# Reading an antibody's interface with Translation elongation factor-like protein

The target is Translation elongation factor-like protein: MANTKLGTITHYYDKIGVGVVDVLAPIKVGDKVKITGSNEFEQEITSMQIEHENIDTAKKGDQVGLKIDQSVKEGDELYKIK

The starting antibody Fv, with heavy (HC) and light (LC) chains each numbered sequentially: VH: QVQLQQSGADLVRPGASVKLSCTASGFTITKSFIHWVKQRPEQGLEWIGRIRPADGDTKYAPKFQDKATLTADTSSNTAYLQLSSLTSEDTAVYYCGRGGSMSSWGQGTTLTVSS VL: DIVMTQSQKLMSTSVGDRVSITCKASQIVGYDLAWYQQKPGQSPKPLIYLAFIRHTGVPDRFTGSGSGTDFTLTINNVQSDDLADYFCLQYNNKLKTFGAGTKLELK

Folding the sequences together gives this model.
């Protein structure tokens, strides 16, 4: 199953569970994603921020903060499910 | 190299309007939010509002709802703060800033309202 | 409106000291708190965001701590260059509000 790569984690604030993601394809709040790399798990995107402001949709080229459910590292990747 | 360059000092009469500018370099304002802040010595810093230049969405503090209008021109990478019906209470330094945590600040524009 | 209270308006210190500047929010703001330094005639300089994360170029002697409603900016080994006004900003999803500031001066 070829899943669309949505982005790459460029930084992780583990104290607050936020991953900074360089966006490669559109992401919407409510999307279900798979994270791969140092860890592998699935989650729903429950919130996104650009520069500490909430947004509903991100596009290619954006840098967004995402609430990440489990531990990740720089270089981990996000893929869209379904 | 992120910079927010604000327009120069202005002296205006009561009752007039003024439009202050904030031009970004080192980033594209359509990928961010631009905030505006008023500073007076005795009253400290007051958040005026913010604009999302990508779609023109604005939010204002209640105190500034009828005083301030935020706009942006994406082609010039510039945000604007318009202040209307000026009074002496509008004499202040006005700053623009990048993002919700105001990670970058312009140099400030001094506005003087005097008869 | 979330009121940000900096209980000390003026603090006197000596070079080499450790000082703690506090900021209290009237409602929970989580980690959405920033600290700024401002010297006369200058725009504010960002120090800390997300309550504890230093901006690039800010010396290690500046640390932020706290969450929820109670926040502290600690300056270790105070230098003469650190004499300035310090203020906090909450930027939770509500209206943004600033503390009134704390002036740090030498004894």
């Amino acid at each position: 199953m070829a899943n669309t790569k949505l982005g790459t984690i460029t930084h992780y604030y583990d104290k607050i569970g936020v991953g900074v993601v360089d966006v490669l394809a559109p992401i919407k709040v409510g999307d279900k994603v798979k994270i791969t790399g140092s860890n592998e798990f699935e989650q729903e995107i429950t919130s996104m921020q650009i520069e500490h402001e909430n947004i509903d949709t991100a596009k290619k080229g954006d840098q967004v903060g995402l609430k990440i459910d489990q531990s990740v590292k720089e270089g981990d990747e996000l893929y869209k499910i379904k | 190299q992120v910079q927010l360059q604000q327009s120069g000092a202005d002296l205006v009469r009561p009752g007039a309007s003024v439009k202050l500018s904030c031009t970004a370099s080192g980033f594209t304002i359509t990928k961010s939010f631009i905030h505006w802040v008023k500073q007076r010595p005795e009253q400290g810093l007051e958040w005026i509002g913010r604009i999302r230049p990508a779609d023109g969405d604005t939010k204002y503090a209640p105190k500034f709802q009828d005083k301030a209008t935020l706009t942006a021109d994406t082609s010039s990478n510039t945000a604007y703060l318009q202040l209307s019906s000026l009074t002496s209470e509008d004499t202040a330094v006005y700053y623009c800033g990048r993002g919700g945590s105001m990670s970058s600040w312009g140099q400030g524009t001094t506005l003087t309202v005097s008869s | 409106d979330i009121v940000m209270t900096q209980s000390q308006k003026l603090m006197s210190t000596s070079v080499g000291d450790r000082v703690s500047i506090t900021c209290k929010a009237s409602q929970i703001v989580g980690y959405d708190l920033a600290w700024y330094q401002q010297k006369p005639g200058q725009s504010p300089k960002p120090l800390i965001y997300l309550a504890f994360i230093r901006h690039t170029g800010v010396p290690d002697r500046f640390t932020g701590s706290g969450s929820g409603t109670d926040f502290t900016l600690t300056i270790n080994n105070v230098q003469s260059d650190d004499l300035a006004d310090y203020f906090c900003l909450q930027y939770n999803n509500k209206l943004k509000t600033f503390g009134a500031g704390t002036k740090l001066e030498l004894k």

Every structure and binding outcome here is a computed prediction, untested by experiment.

## The rim near target N54 and E51

Problem: LC N93, in CDR-L3, only grazes target N54. What is the predicted effect of LC N93S on binding?

Solution: Positive, and this becomes the working design. The serine makes no lasting target contact. Elsewhere, HC S32 gains packing against target E51 and HC S101 a hydrogen bond to target H52, while LC L50 loses contact with that histidine. The benefit may be indirect, arising from how the antibody settles.

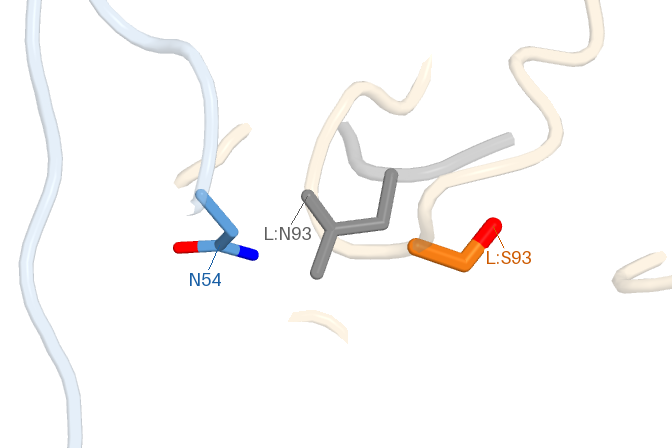
LC N93S beside target N54, with the old side chain gray, the new one orange and the target's residues blue. The close-ups each come from a single predicted structure, whose polar contacts are dashed; some don't hold up in repeat predictions, and the text doesn't count them.

Problem: HC K31, in CDR-H1, brushes target I50 and E51. How does predicted affinity change with HC K31Y?

Solution: Predicted affinity falls sharply, and the replacement is dropped. The model can no longer place the antibody reliably, so there are no trustworthy contacts to explain the loss.

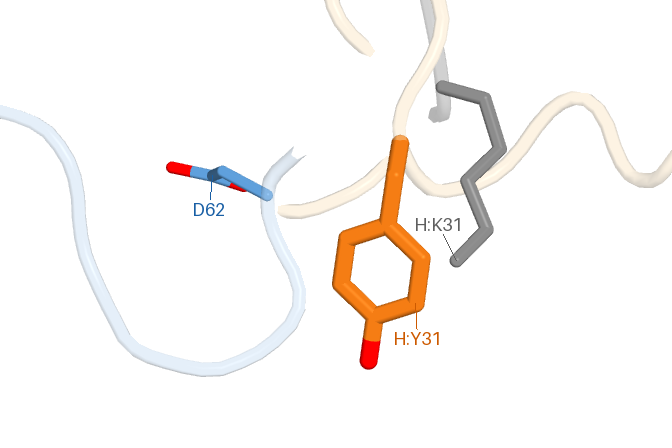
HC K31Y, shown with target D62.

Problem: Take the same lysine, lightly touching target I50 and E51. Is predicted binding preserved in the HC K31R design?

Solution: Yes, it is essentially preserved in the model, and lysine stays. Arginine just reaches target E51. Both residues are long, flexible and positive, which may be why arginine is tolerated where tyrosine is not.

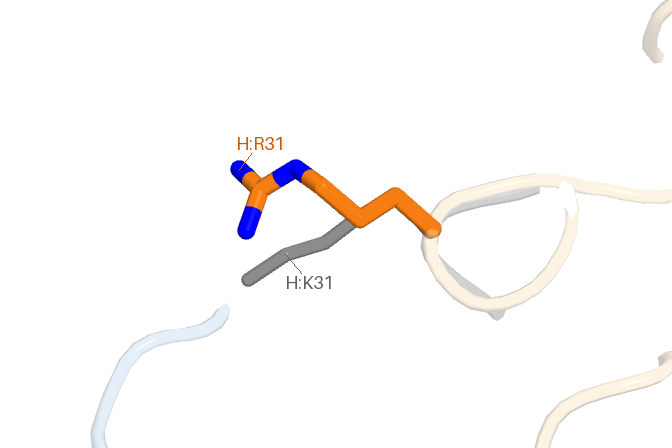
HC K31R, with no target residue near enough to draw.

## Around target H52 and its neighbours

Problem: HC S101, in CDR-H3, rests against target H52 and hydrogen-bonds to it. What verdict would you give HC S101D?

Solution: Neutral; predicted binding is flat, so serine remains. Aspartate keeps the packing but loses the hydrogen bond. Either that bond contributes little, or a carboxylate near histidine makes up for it.

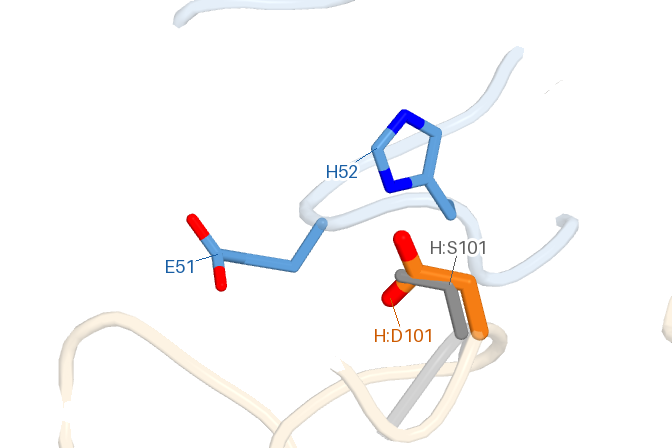
HC S101D with target E51 and H52.

Problem: LC L50, in CDR-L2, leans on target I16. If the LC L50D design were built, would it beat the working design?

Solution: Probably not; they are predicted to be even, and leucine is retained. Aspartate gives up the hydrophobic contact and hydrogen-bonds to target H52, apparently a fair exchange.

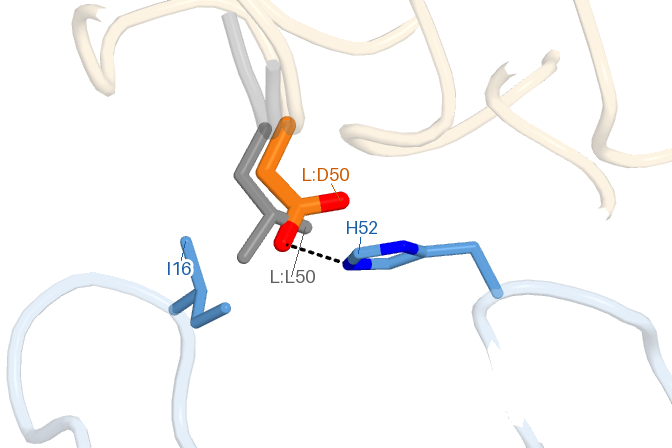
LC L50D with target I16 and H52.

Problem: HC F33, in CDR-H1, lies against target I50 and E53. What does HC F33Y do to predicted binding?

Solution: The predicted effect is negative, so phenylalanine stays. Tyrosine still meets target E53 but touches target I55 in place of I50. Its hydroxyl may be awkward to accommodate, although the contacts alone do not settle the cause.

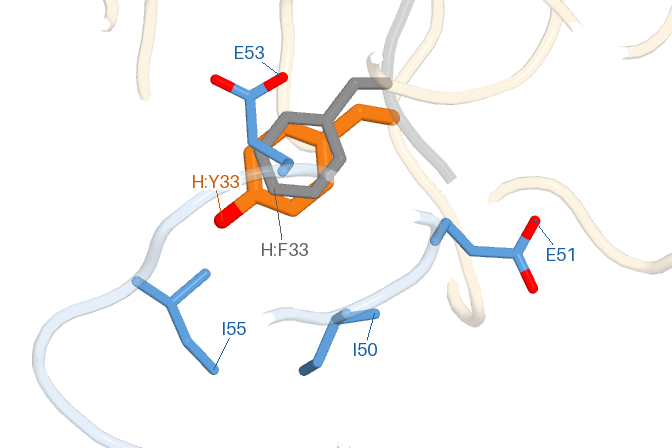
HC F33Y among target I50, E51, E53 and I55.

## Contacts with target E51 and I16

Problem: HC S32, in CDR-H1, sits against target E51 and hydrogen-bonds to it. What happens to predicted affinity with HC S32N?

Solution: Predicted affinity falls, and the design is set aside. Asparagine touches target E51 without the hydrogen bond. HC S101 also loses its bond to target H52, while LC L50 regains contact there. The longer amide probably cannot reproduce the geometry of serine's hydroxyl.

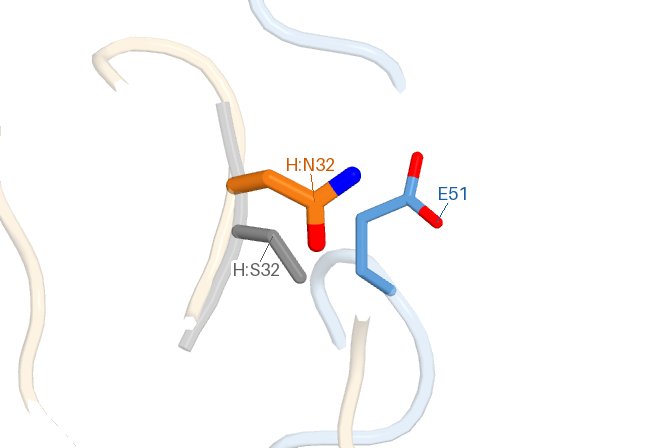
HC S32N beside target E51.

Problem: LC Y31, in CDR-L1, covers target I16. Does predicted binding hold up in the LC Y31W design?

Solution: Yes, modelled binding is essentially unchanged, and tyrosine is kept. Tryptophan reaches target K15 as well as I16, but one aromatic ring seems to supply most of the useful packing already.

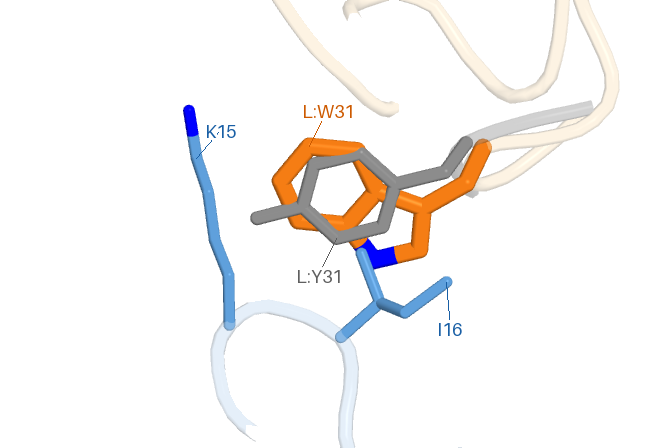
LC Y31W with target K15 and I16.

Problem: HC G100, in CDR-H3, forms a backbone-to-backbone hydrogen bond with target E51. What is your verdict on HC G100S?

Solution: Unfavourable; predicted binding goes down steeply, and glycine stays. No dependable arrangement of the complex emerges. Glycine allows close approach and backbone angles that other residues resist, so even a small side chain may disrupt this pairing.

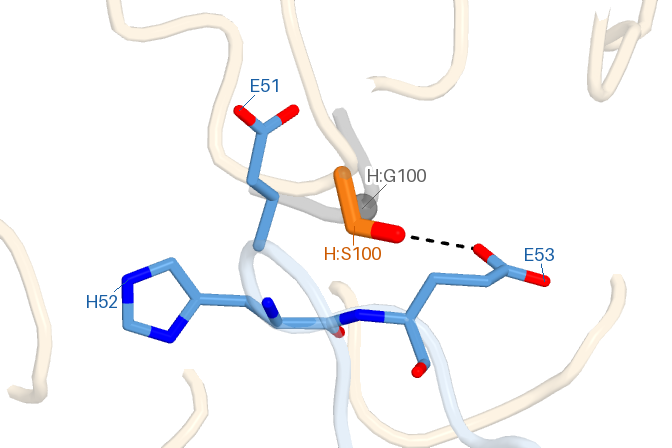
HC G100S with target E51, H52 and E53.

Problem: Return to HC S32, with its packing and hydrogen bond to target E51. Would an HC S32D design, once built, outdo the working design?

Solution: Probably not; it is predicted to fall short and is not kept. Aspartate still touches target E51, but puts a like charge where the hydrogen bond was. Repulsion may explain why HC R98 also loses its salt bridge to that glutamate. As with asparagine, target H52 loses its bond to HC S101 and regains contact with LC L50. Both replacements suggest that serine's hydroxyl matters.

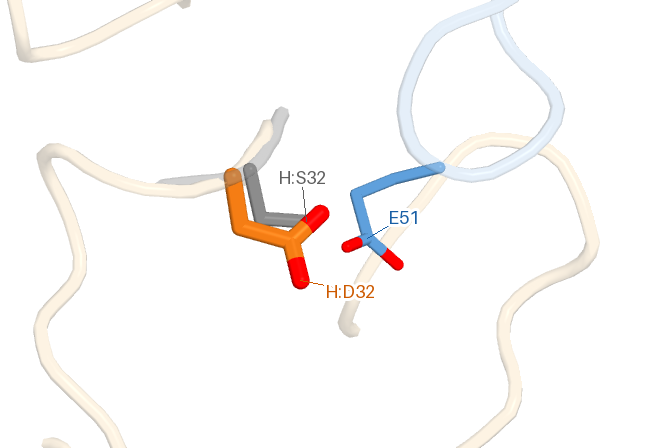
HC S32D beside target E51.

Problem: Consider LC L50 again, whose only partner is target I16. What is the predicted effect of LC L50W?

Solution: Positive, by a large predicted margin, and the replacement joins LC N93S in the working design. Tryptophan spreads across target Y13, I16, V18 and H52 and hydrogen-bonds to target Q49. Leucine offers packing and aspartate a hydrogen bond; the broad indole probably succeeds by offering both while covering more of this largely hydrophobic patch.

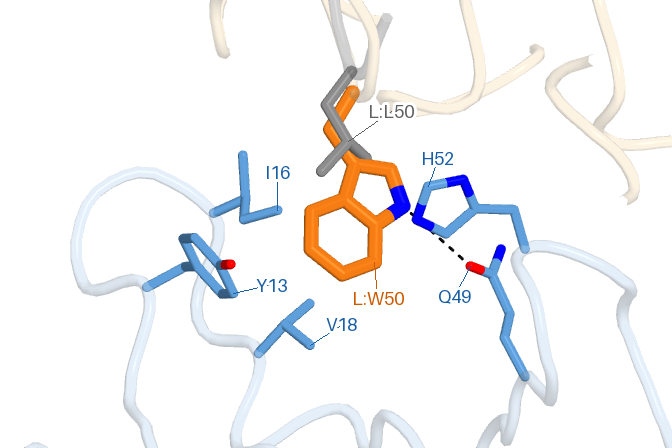
LC L50W among target Y13, I16, V18, Q49 and H52.

Problem: HC G100 still pairs its backbone with that of target E51. How does predicted affinity respond to HC G100L?

Solution: Predicted affinity falls a long way, and the replacement is discarded. Leucine holds no stable target contact. HC S32 also stops packing against target E51, and HC H35 loses its hydrogen bond to target E53. New bonds from LC Y49 to target Y13 and LC W50 to target H52 do not compensate. Taken with serine, this suggests there is no room for a side chain.

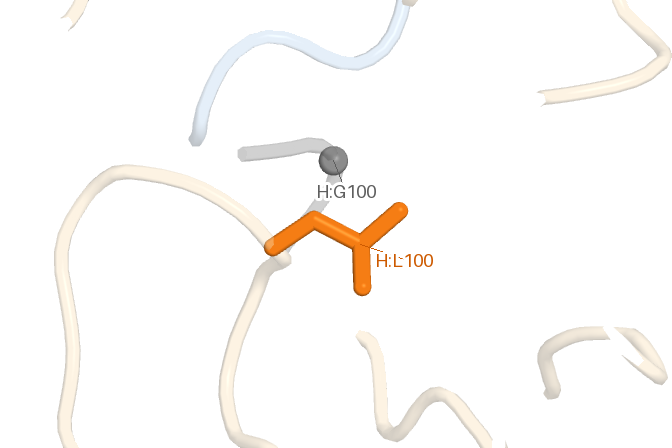
HC G100L, with the old binder overlaid on the new pose and no target residue close enough to draw.

## The light-chain loops and the periphery

Problem: LC N92, in CDR-L3, hydrogen-bonds through its backbone to target N54. Is predicted binding preserved with LC N92H?

Solution: Yes, it is essentially preserved in the prediction, and asparagine remains. Histidine makes the same bond, as one might expect when the backbone does the work.

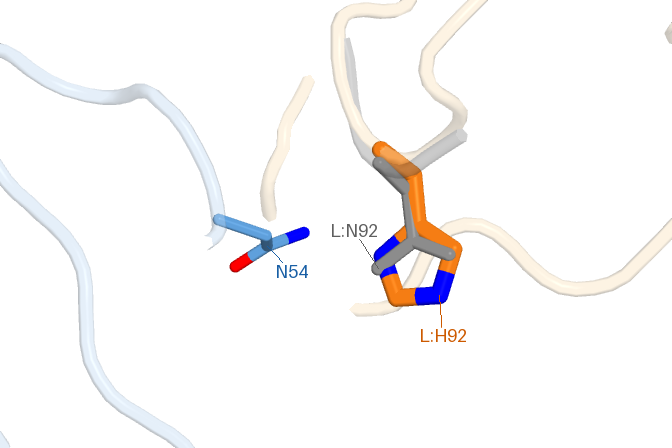
LC N92H beside target N54.

Problem: Next door in CDR-L3, LC Y91 presses against target H52. How would you judge LC Y91H?

Solution: Neutral; computed binding is flat, and tyrosine stays. The new histidine hydrogen-bonds to the backbone of target H52, which seems to offset the lost packing.

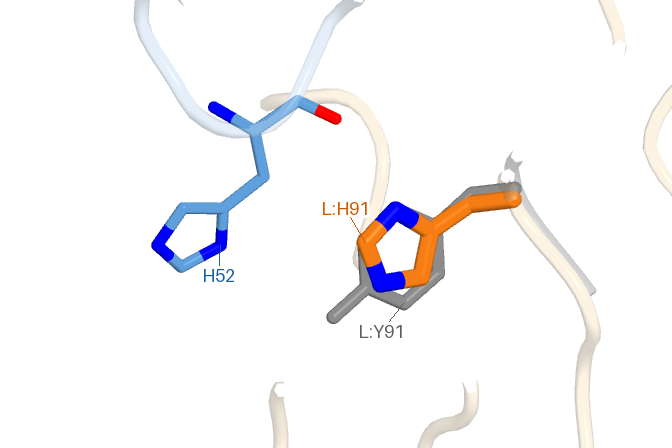
LC Y91H beside target H52.

Problem: LC F52, in CDR-L2, rests on target K15 and I16. Assuming the LC F52M design were built, would it beat the working design?

Solution: Most likely, yes; predicted binding improves, and the replacement is carried forward. Methionine touches the same two residues, while framework residue LC Y49 gains a hydrogen bond to target Y13. A flexible side chain may let this region settle better than a rigid ring does.

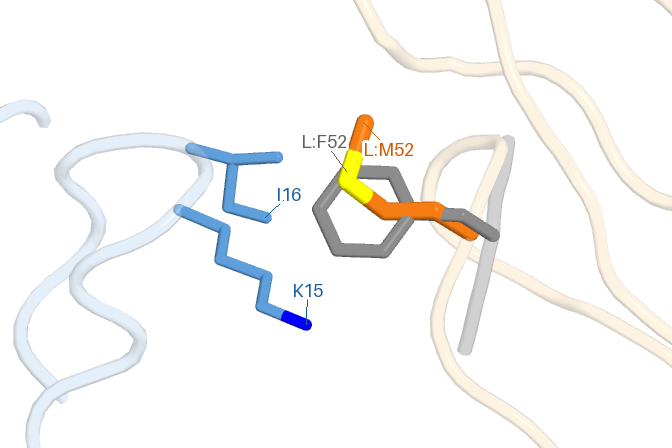
LC F52M with target K15 and I16.

Problem: LC W50 contacts target Y13, I16, V18 and H52 and hydrogen-bonds to target Q49. With LC M52 in place, what, is the predicted effect of LC W50L?

Solution: Negative, with a large predicted loss, so tryptophan stays. Leucine reaches only target I16. This reversal supports the idea that the indole's wider contacts matter, with either phenylalanine or methionine nearby.

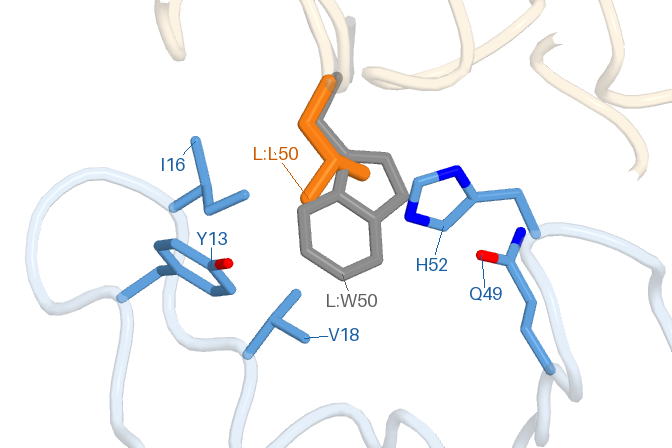
LC W50L among target Y13, I16, V18, Q49 and H52.

Problem: HC A54, in CDR-H2, has no consistent contact with the target. What change in predicted affinity follows HC A54R?

Solution: Predicted affinity holds steady, and alanine is retained. Arginine forms a salt bridge with target D62 but also lies against the positively charged target K59. Attraction and repulsion plausibly cancel.

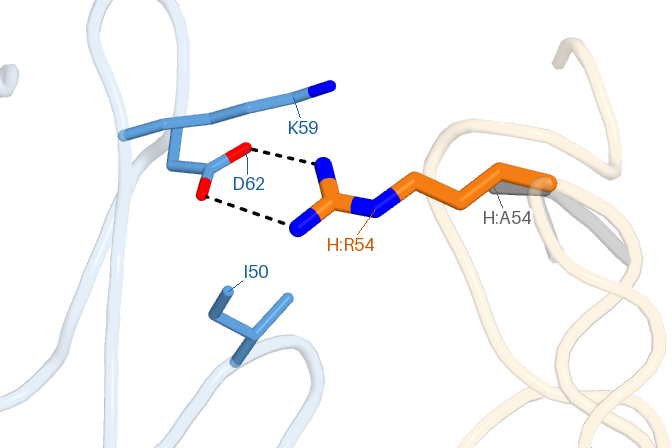
HC A54R with target I50, K59 and D62.

Problem: LC N92 keeps its backbone bond to target N54 in the working design, which now includes LC F52M. Is predicted binding preserved with LC N92H in this setting?

Solution: Yes, predicted binding is again about the same, and the replacement is not adopted. The backbone bond persists, apparently indifferent to which of the two side chains is present.

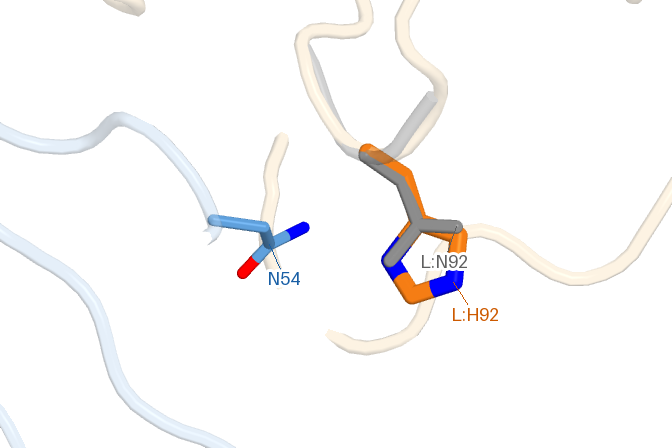
LC N92H, shown with target N54.

## The whole interface

The best design overall carries LC N93S+L50W+F52M and is predicted to bind far better than the starting antibody, with a confidently modelled interface.

Its sequences are: VH: QVQLQQSGADLVRPGASVKLSCTASGFTITKSFIHWVKQRPEQGLEWIGRIRPADGDTKYAPKFQDKATLTADTSSNTAYLQLSSLTSEDTAVYYCGRGGSMSSWGQGTTLTVSS VL: DIVMTQSQKLMSTSVGDRVSITCKASQIVGYDLAWYQQKPGQSPKPLIYWAMIRHTGVPDRFTGSGSGTDFTLTINNVQSDDLADYFCLQYNSKLKTFGAGTKLELK

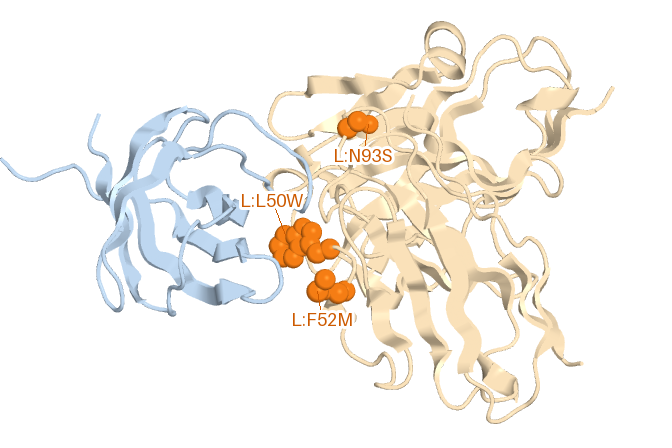
The final complex, with the target pale blue, the binder pale orange and side chains that differ from the start as orange spheres.

What, then, does this target want? Along its loop from I50 to N54, the predictions favour a close polar fit. Target E51 takes a salt bridge from HC R98, a hydrogen bond from the small HC S32 and a backbone bond from HC G100. Target E53 meets the positive HC R50 and LC K96, a hydrogen bond from HC H35 and the ring of HC F33. The salt-bridge partners and HC H35 are never replaced, so their importance is inferred from contacts alone.

Over target Y13, I16, V18 and H52, the predictions favour broad hydrophobic coverage, above all from tryptophan at LC 50, which also bonds to target Q49. They prefer flexible methionine to phenylalanine at LC 52, and serine to asparagine at LC 93. HC 54, HC 101, LC 31, LC 91 and LC 92 each tolerate the alternative tried, without predicted gain.

The predictions argue against adding a side chain at HC 100, putting asparagine or aspartate at HC 32, placing tyrosine at HC 31 or HC 33, and returning LC 50 to leucine. They favour preserving the heavy chain's fit around the target's two glutamates while the light chain fills the neighbouring hydrophobic patch.